# Mutating a minibinder against elongation factor 1-beta

The target was elongation factor 1-beta from the Asgard archaea, possibly a single domain of it, and the binder was a helical minibinder of 64 residues.

Target sequence: MGEVLLVYEIRPETPEVTPKRLEELVRSKLPENVQMQDNPEEKPLFFGLVGIIGQFIIPEEDGAQDNLEDILNSIEEVSSIQMTFVTRL

Starting binder: SAAERREILEGFQEETRQAIRENGDTAEMLRAARNYVAYNRDKLPPETRRAMLAFLDALERAAQ

Computed backbone of the complex, before any changes:
């Protein structure tokens, strides 16, 4: 019924993992019930790393957020994620 | 020059401290900092690289 907007800072493992590559990897792993917004903002982080700010819309269901986080953390090229915003839609 | 090497080291030290303050995960930030030193091994003067690693070792010990 309802949907939740989740915003994550997604951090690459090395500088060679570009923001565009991060986006491609993330989109390749998302299930059909998760929408990732277009054109994620690039964010300079630290030590030459540039991450992305991913915005995701998921169903308001138990475990959906945990599943998204599990998927994001499963990507070898992703070193870490941090949720920066969450809201019901 | 020695002045340039000092500036590089001091910048690295400040960036590391700031990353720890802003992100709150000392272990993750130290890993990222060590990866930076490894990734840039051929671009860093050897004495600067050693000083960076010594600094990171000291931070790690202090966090225990």
């Amino acid at each position: 019924m309802g949907e939740v907007l989740l915003v994550y800072e997604i951090r690459p493992e090395t500088p060679e993992v570009t923001p565009k590559r991060l986006e491609e990897l993330v989109r390749s792993k998302l299930p059909e019930n998760v929408q990732m917004q277009d054109n994620p903002e690039e964010k300079p982080l630290f030590f030459g790393l540039v991450g992305i700010i991913g915005q995701f819309i998921i169903p308001e269901e138990d475990g959906a957020q945990d599943n998204l986080e599990d998927i994001l953390n499963s990507i070898e090229e992703v070193s870490s994620i941090q949720m920066t915003f969450v809201t019901r839609l | 020059s020695a002045a340039e090497r000092r500036e590089i080291l001091e910048g690295f030290q400040e960036e590391t401290r700031q990353a720890i303050r802003e992100n709150g995960d000392t272990a993750e930030m130290l890993r990222a900092a060590r990866n930076y030193v490894a990734y840039n091994r051929d671009k860093l003067p050897p004495e600067t690289r050693r000083a960076m690693l010594a600094f990171l070792d000291a931070l790690e010990r202090a966090a225990q």

The target site comprised strand residues R11, F46, L49, S79, S80 and Q82, with loop residues E13, T14, P15, E16 and F47. All structures and changes in binding described here were computed, and none was confirmed by measurement.

At the start, binder F12, E15, A32, A33 and Y36 surrounded target F47, while binder A19, M29 and A32 lay against target F46. Binder N23, E28, R31 and Y39 made polar contacts nearby. Each trial mutated the best binder so far, called the reference.

## Trial 1: M29->I

Binder M29, on helix 2, rested against target F46. With isoleucine there, the predicted hold on the target was essentially unchanged, and the reference stayed. I29 still met F46, suggesting that either hydrophobic side chain could serve, although binder A32 lost contact with target F47.

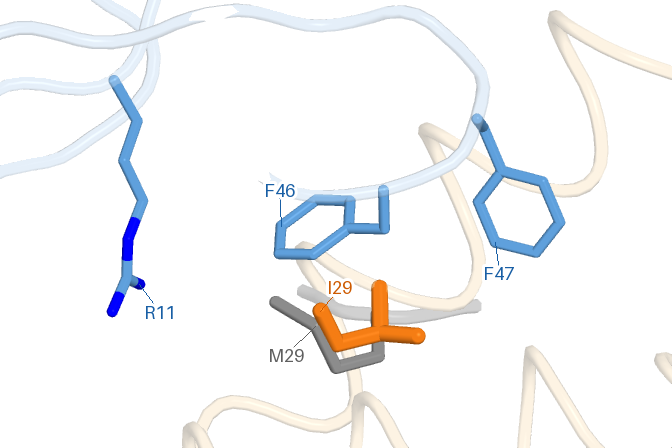
M29->I beside target R11, F46 and F47, with the old side chain gray, the new one orange and target residues blue. The close-ups each come from a single predicted structure, whose polar contacts are dashed; only those that persist from model to model count as bonds in the text.

## Trial 2: E15->G and A32->E

Binder E15, on helix 1, touched target F47 and hydrogen-bonded to its backbone; A32, on helix 2, touched both target phenylalanines. With glycine and glutamate in their places, the modelled association seemed to deteriorate sharply. No reliable pose emerged. Losing the hydrogen bond or putting a charge against aromatic rings could each have been responsible.

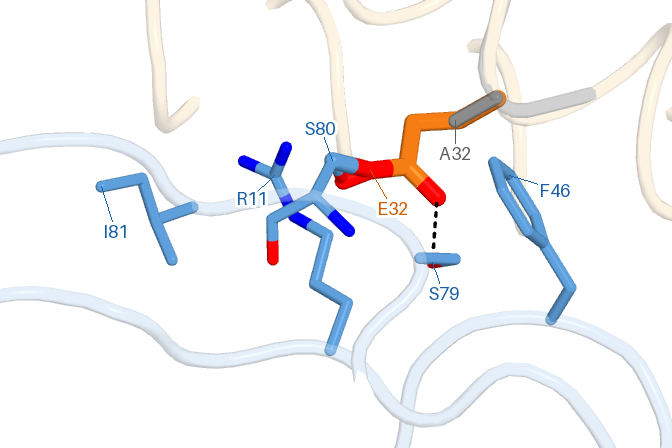
A32->E near target R11, F46, S79 and S80, with the old binder laid onto the new pose.

## Trial 3: N23->V and A32->L

The binder was altered at N23, a helix 1 residue hydrogen-bonded to target R11, and at A32, beside target F46 and F47. Its predicted grip tightened greatly, and this became the reference. V23 lay against F46 and L32 against F47, while binder E15, T16 and A19 gained contacts with the same rings. Fuller hydrophobic burial probably helped, though the two mutations were not separated.

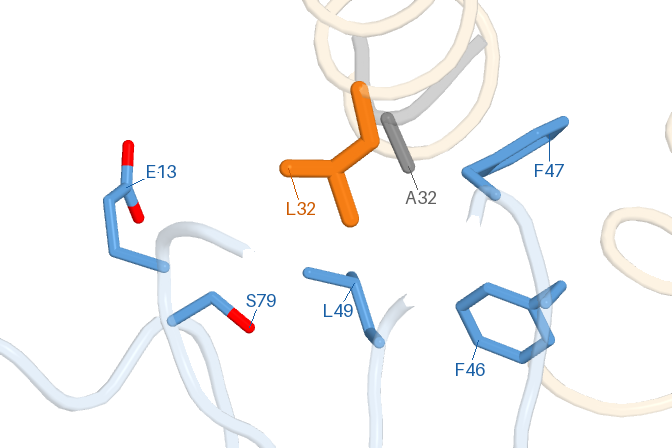
A32->L among target E13, F46, F47, L49 and S79.

## Trial 4: A33->L

Leucine was assessed in place of binder A33, which faced target F47 from helix 2. The mutant was predicted to underperform the reference badly. It could not be placed confidently on the target, suggesting that there was little room here beyond a methyl group.

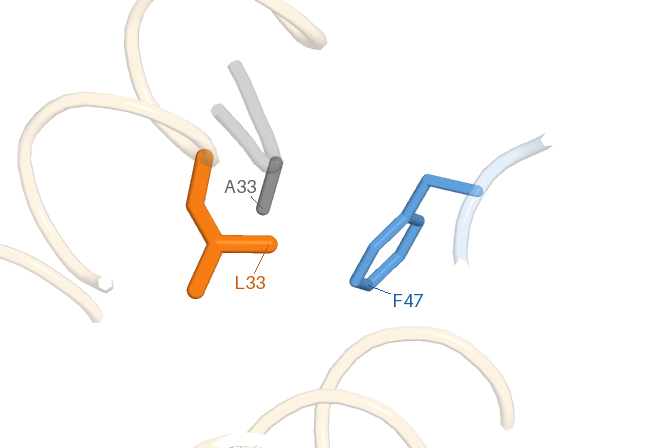
A33->L beside target F47.

## Trial 5: L32->A and K43->R

Binder L32, which touched target F47, reverted to alanine, and K43, without a steady target contact, became arginine. Predicted binding went steeply downward. A32 still touched F47 and R43 stayed uninvolved, but binder T16 and A19 lost that ring. Binder E28 regained its salt bridge to target R11. The missing leucine bulk was the likelier cause, although it was not tested alone.

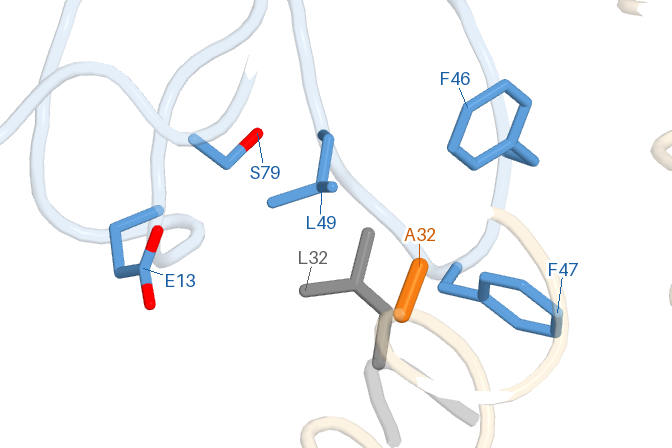
L32->A among target E13, F46, F47, L49 and S79.

## Trial 6: A19->F and Y39->Q

Binder A19, on helix 1, touched target F46 and F47, and Y39, on helix 2, leaned on target P15. With both mutations, the computed hold loosened greatly. F19 kept only F46, which binder E15 and V23 lost, and Q39 merely grazed target T14 and P15. The added ring may have crowded its neighbours away.

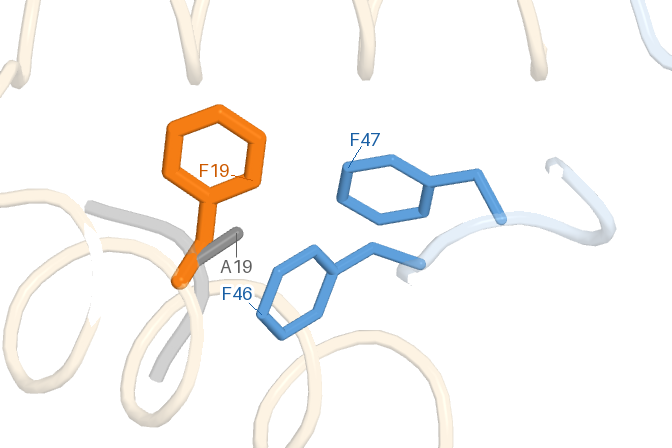
A19->F beside target F46 and F47.

## Trial 7: T48->V

Binder T48, on helix 3, made no lasting contact with the target. With valine there, the modelled association seemed to hold, and the reference was retained. V48 was equally uninvolved, as expected away from the interface.

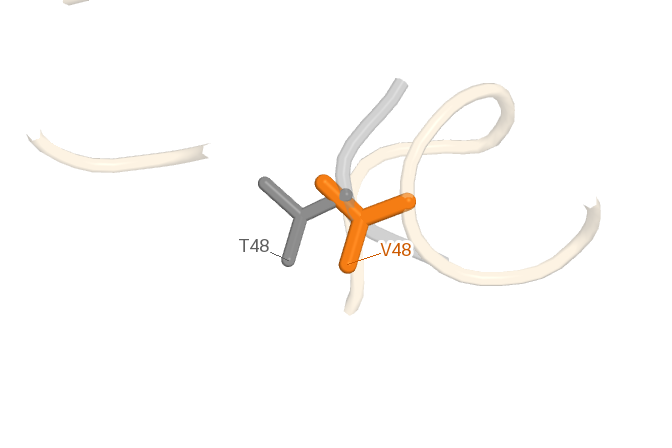
T48->V, with no target residue close enough to draw.

## Trial 8: E22->Q

The binder lost a charge at E22, a helix 1 residue that brushed target Q82. Its predicted grip stayed much as it was, and the mutation was not kept. Q22 found no steady partner, so this charge apparently mattered little.

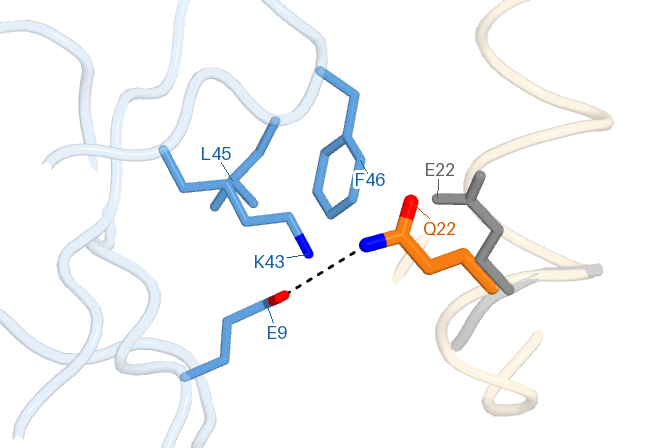
E22->Q near target E9, K43, L45 and F46.

## Trial 9: M29->I

Isoleucine was assessed again at binder M29, still against target F46 but now accompanied by V23 and L32. The mutant was predicted to outperform the reference and replaced it. I29 reached both target phenylalanines and L32 gained target L49, although binder T16 and A19 lost F47. Since the same mutation had been neutral in trial 1, its value probably depended on its new neighbours.

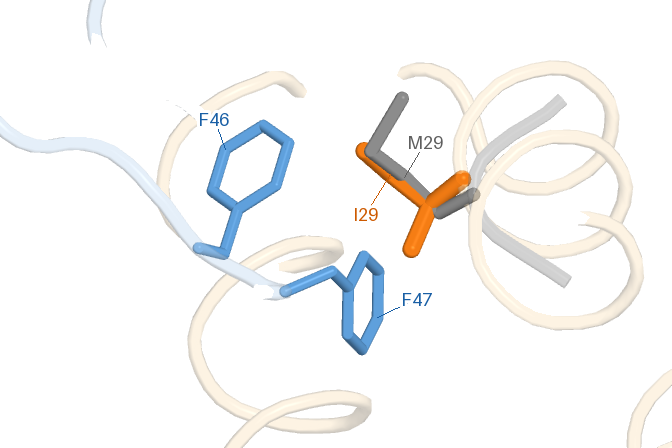
M29->I beside target F46 and F47.

## Trial 10: E15->P, E28->Q and I29->E

Binder E15 and I29 each touched both target phenylalanines, with E15 also bonding to the F47 backbone, while E28 on helix 2 skimmed target S79 and S80. The triple mutation sent predicted binding far downward. No dependable pose remained. Proline may have distorted helix 1, and glutamate probably suited the aromatic surface poorly.

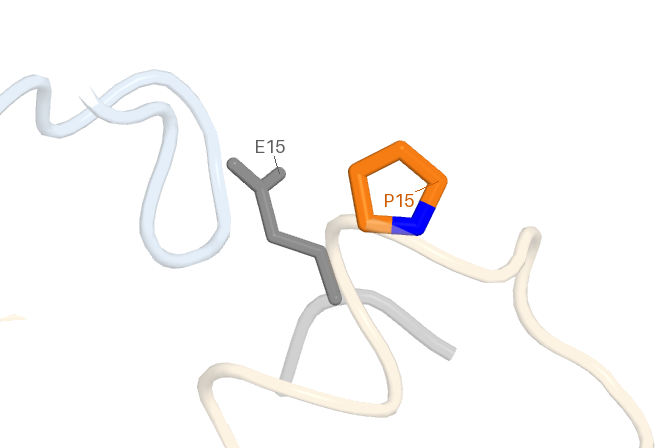
E15->P, with the old binder laid onto the new pose and no target residue close enough to draw.

## Trial 11: E28->L, I29->H and A33->F

Binder E28 grazed target S79 and S80, I29 covered target F46 and F47, and A33 abutted F47. With all three replaced, the predicted hold loosened severely. The binder's placement was uncertain. Crowding at position 33 would agree with trial 4, but the more polar histidine could also have contributed.

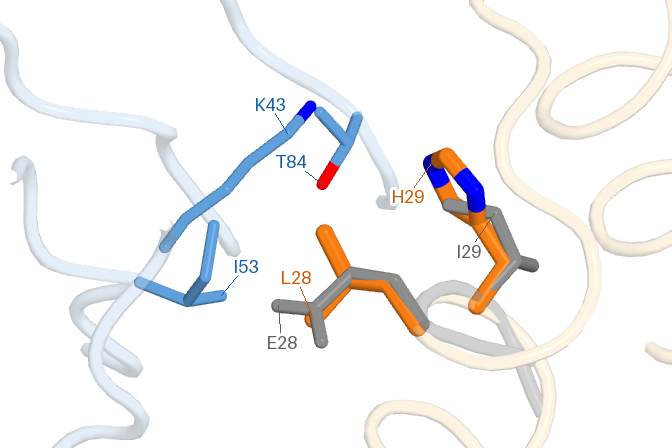
E28->L and I29->H near target K43, I53 and T84, with the old binder laid onto the new pose.

## Trial 12: E15->I and L32->Y

Binder E15 met both target rings and the F47 backbone, while L32 touched target F47, L49 and S79. With isoleucine and tyrosine, the modelled association seemed to deteriorate markedly. Yet Y32 added target R11 and F46 and hydrogen-bonded to target S79 and S80. I15 touched F47 without the backbone bond, and binder I29 lost that ring. Those losses may have outweighed the new contacts.

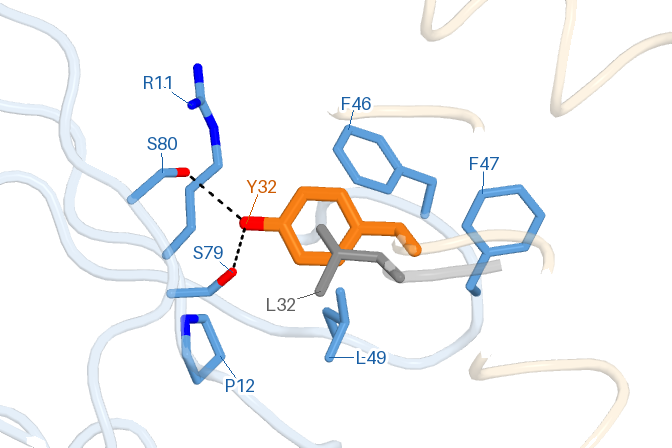
L32->Y among target R11, F46, F47, L49, S79 and S80.

## Trial 13: T16->M and Y39->L

The binder was altered at T16, which brushed target F47 from helix 1, and Y39, which now touched and hydrogen-bonded to target E16. Its predicted grip loosened. M16 settled against F47, while L39 only grazed target P15. Either the bulkier methionine or the leucine beside an acidic loop might have been unfavorable.

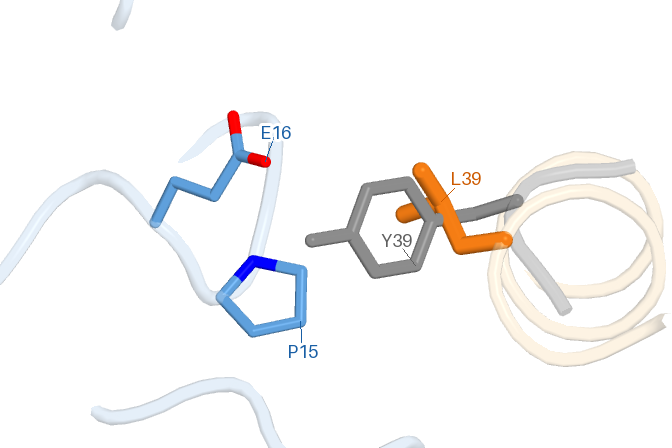
Y39->L beside target P15 and E16.

## Trial 14: E15->K and A33->L

Lysine was assessed at binder E15, the partner of the target F47 backbone, together with leucine at A33, which also touched F47. The mutant was predicted to fall far short of the reference. No trustworthy pose appeared. A33->L had done this alone, so the trial said little about the charge reversal.

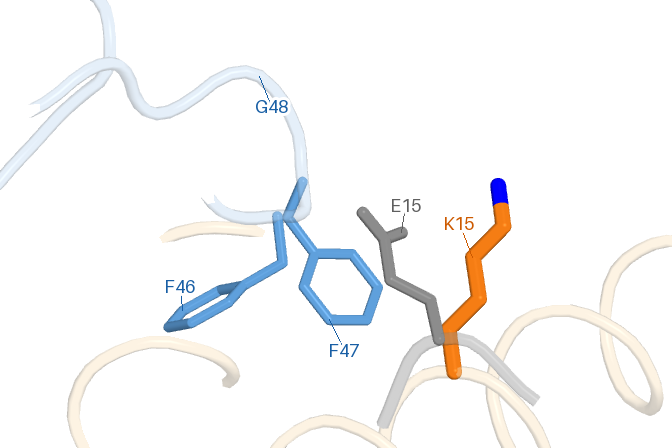
E15->K near target F46, F47 and G48.

## Trial 15: A19->I

Binder A19, lying against target F46, became isoleucine. The direction of predicted binding was sharply downward. I19 reached both phenylalanines, but binder E15 lost F46 and its bond to the F47 backbone, and V23 lost target R11. This single mutation suggested that bulk at position 19 disrupted more valuable contacts nearby.

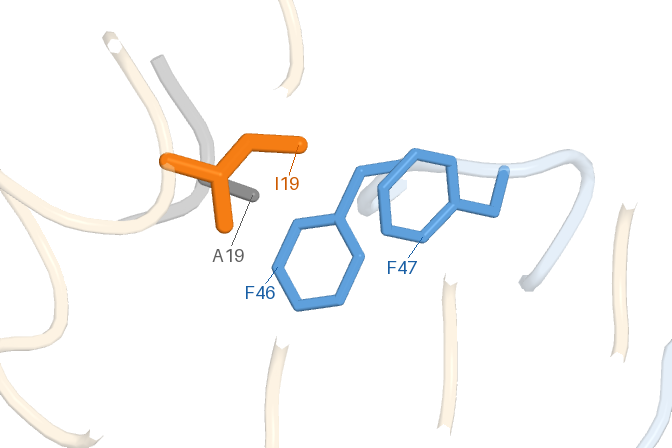
A19->I beside target F46 and F47.

## Trial 16: A19->M and N35->K

Binder A19 touched target F46, and N35, on helix 2, just reached target E13. With methionine and lysine, the computed hold loosened greatly. There was no convincing pose in which to judge a lysine pairing with E13. Crowding at position 19 would fit the phenylalanine and isoleucine results.

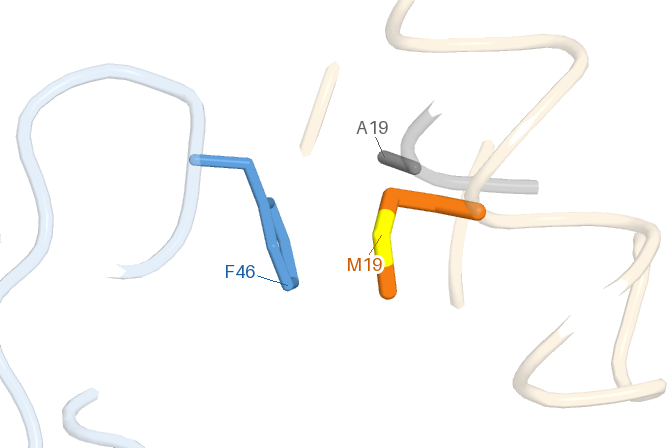
A19->M beside target F46.

## Trial 17: A2->E, E28->L and Y39->Q

Binder A2, on helix 1, had no steady target contact, E28 skimmed target S79 and S80, and Y39 hydrogen-bonded to target E16. With the three mutations, the modelled association seemed to improve, and all were carried into a new reference. E2 stayed uninvolved, L28 skimmed the same serines, and Q39 lightly touched target T14, P15 and E16. These contacts did not explain the gain, and no single mutation could be credited.

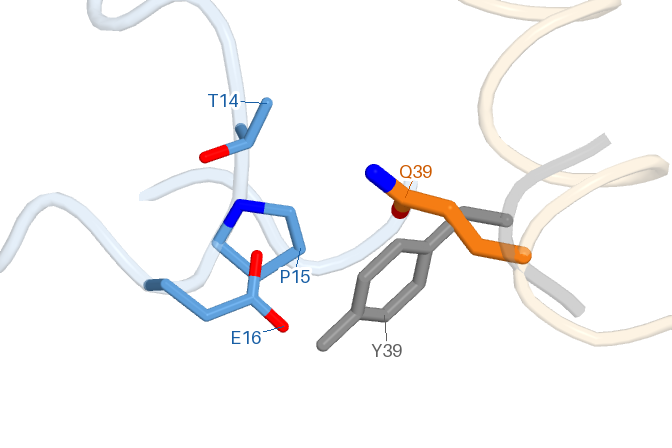
Y39->Q beside target T14, P15 and E16.

## Trial 18: I29->E and Q39->Y

The binder was altered at I29, against target F46 and F47, and Q39, which grazed target T14, P15 and E16. Its predicted grip weakened. E29 left the rings for a salt bridge with target R11, binder V23 lost R11 and F46, and Y39 rested on P15 and E16. The salt bridge was probably a poor exchange for hydrophobic packing, though the tyrosine may have contributed.

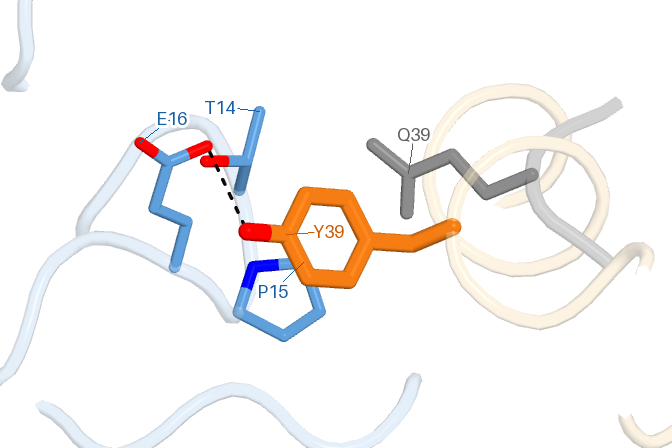
Q39->Y beside target T14, P15 and E16.

## Trial 19: L28->P

Proline was assessed at binder L28, in glancing contact with target S79 and S80. The mutant was predicted to underperform the reference by a wide margin. P28 made no steady contact. So little contact was lost that a disturbance of helix 2, next to I29, seemed the likelier explanation.

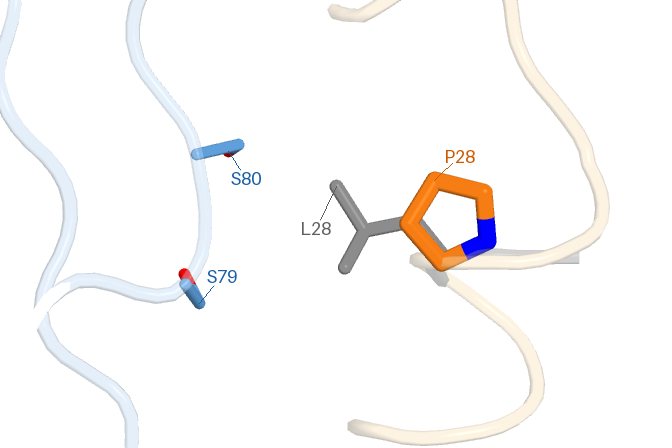
L28->P near target S79 and S80.

## The resulting binder and what the target wanted

The best design was that of trial 17, carrying A2->E, N23->V, E28->L, M29->I, A32->L and Y39->Q. It was predicted to bind far better than the start, with a confidently modelled interface.

Final binder: SEAERREILEGFQEETRQAIREVGDTALILRLARNYVAQNRDKLPPETRRAMLAFLDALERAAQ

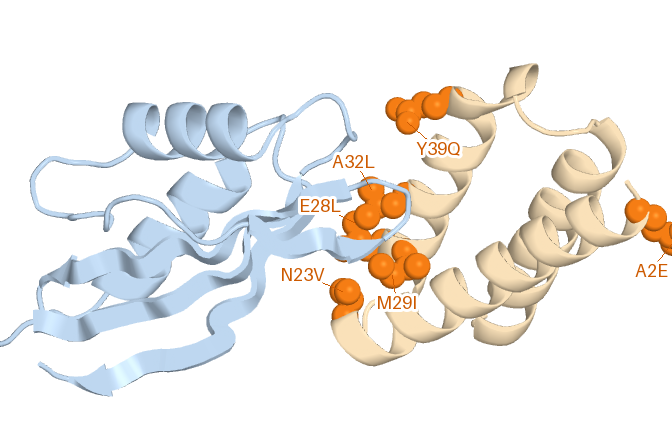
The final complex, with the target pale blue, the binder pale orange and side chains that differ from the start as orange spheres.

The predictions favored a close hydrophobic fit around target F46 and F47, with medium-sized aliphatic side chains at binder positions 23, 29 and 32 and alanine at 19 and 33. They also favored keeping E15, with its hydrogen bond to the target F47 backbone, although E15 was never mutated alone. Binder F12 and Y36 flanked F47, and R31 formed a salt bridge with target E13, but none of these three was varied.

The predictions disfavored larger residues at binder positions 19 and 33, proline at 28, and designs that put glutamate at 29 or 32. The mutations at 22 and 48 made little difference, and tyrosine at 39 was dispensable. Designs that gained hydrogen bonds or salt bridges while losing packing around the two target rings were predicted to bind no better, and usually worse.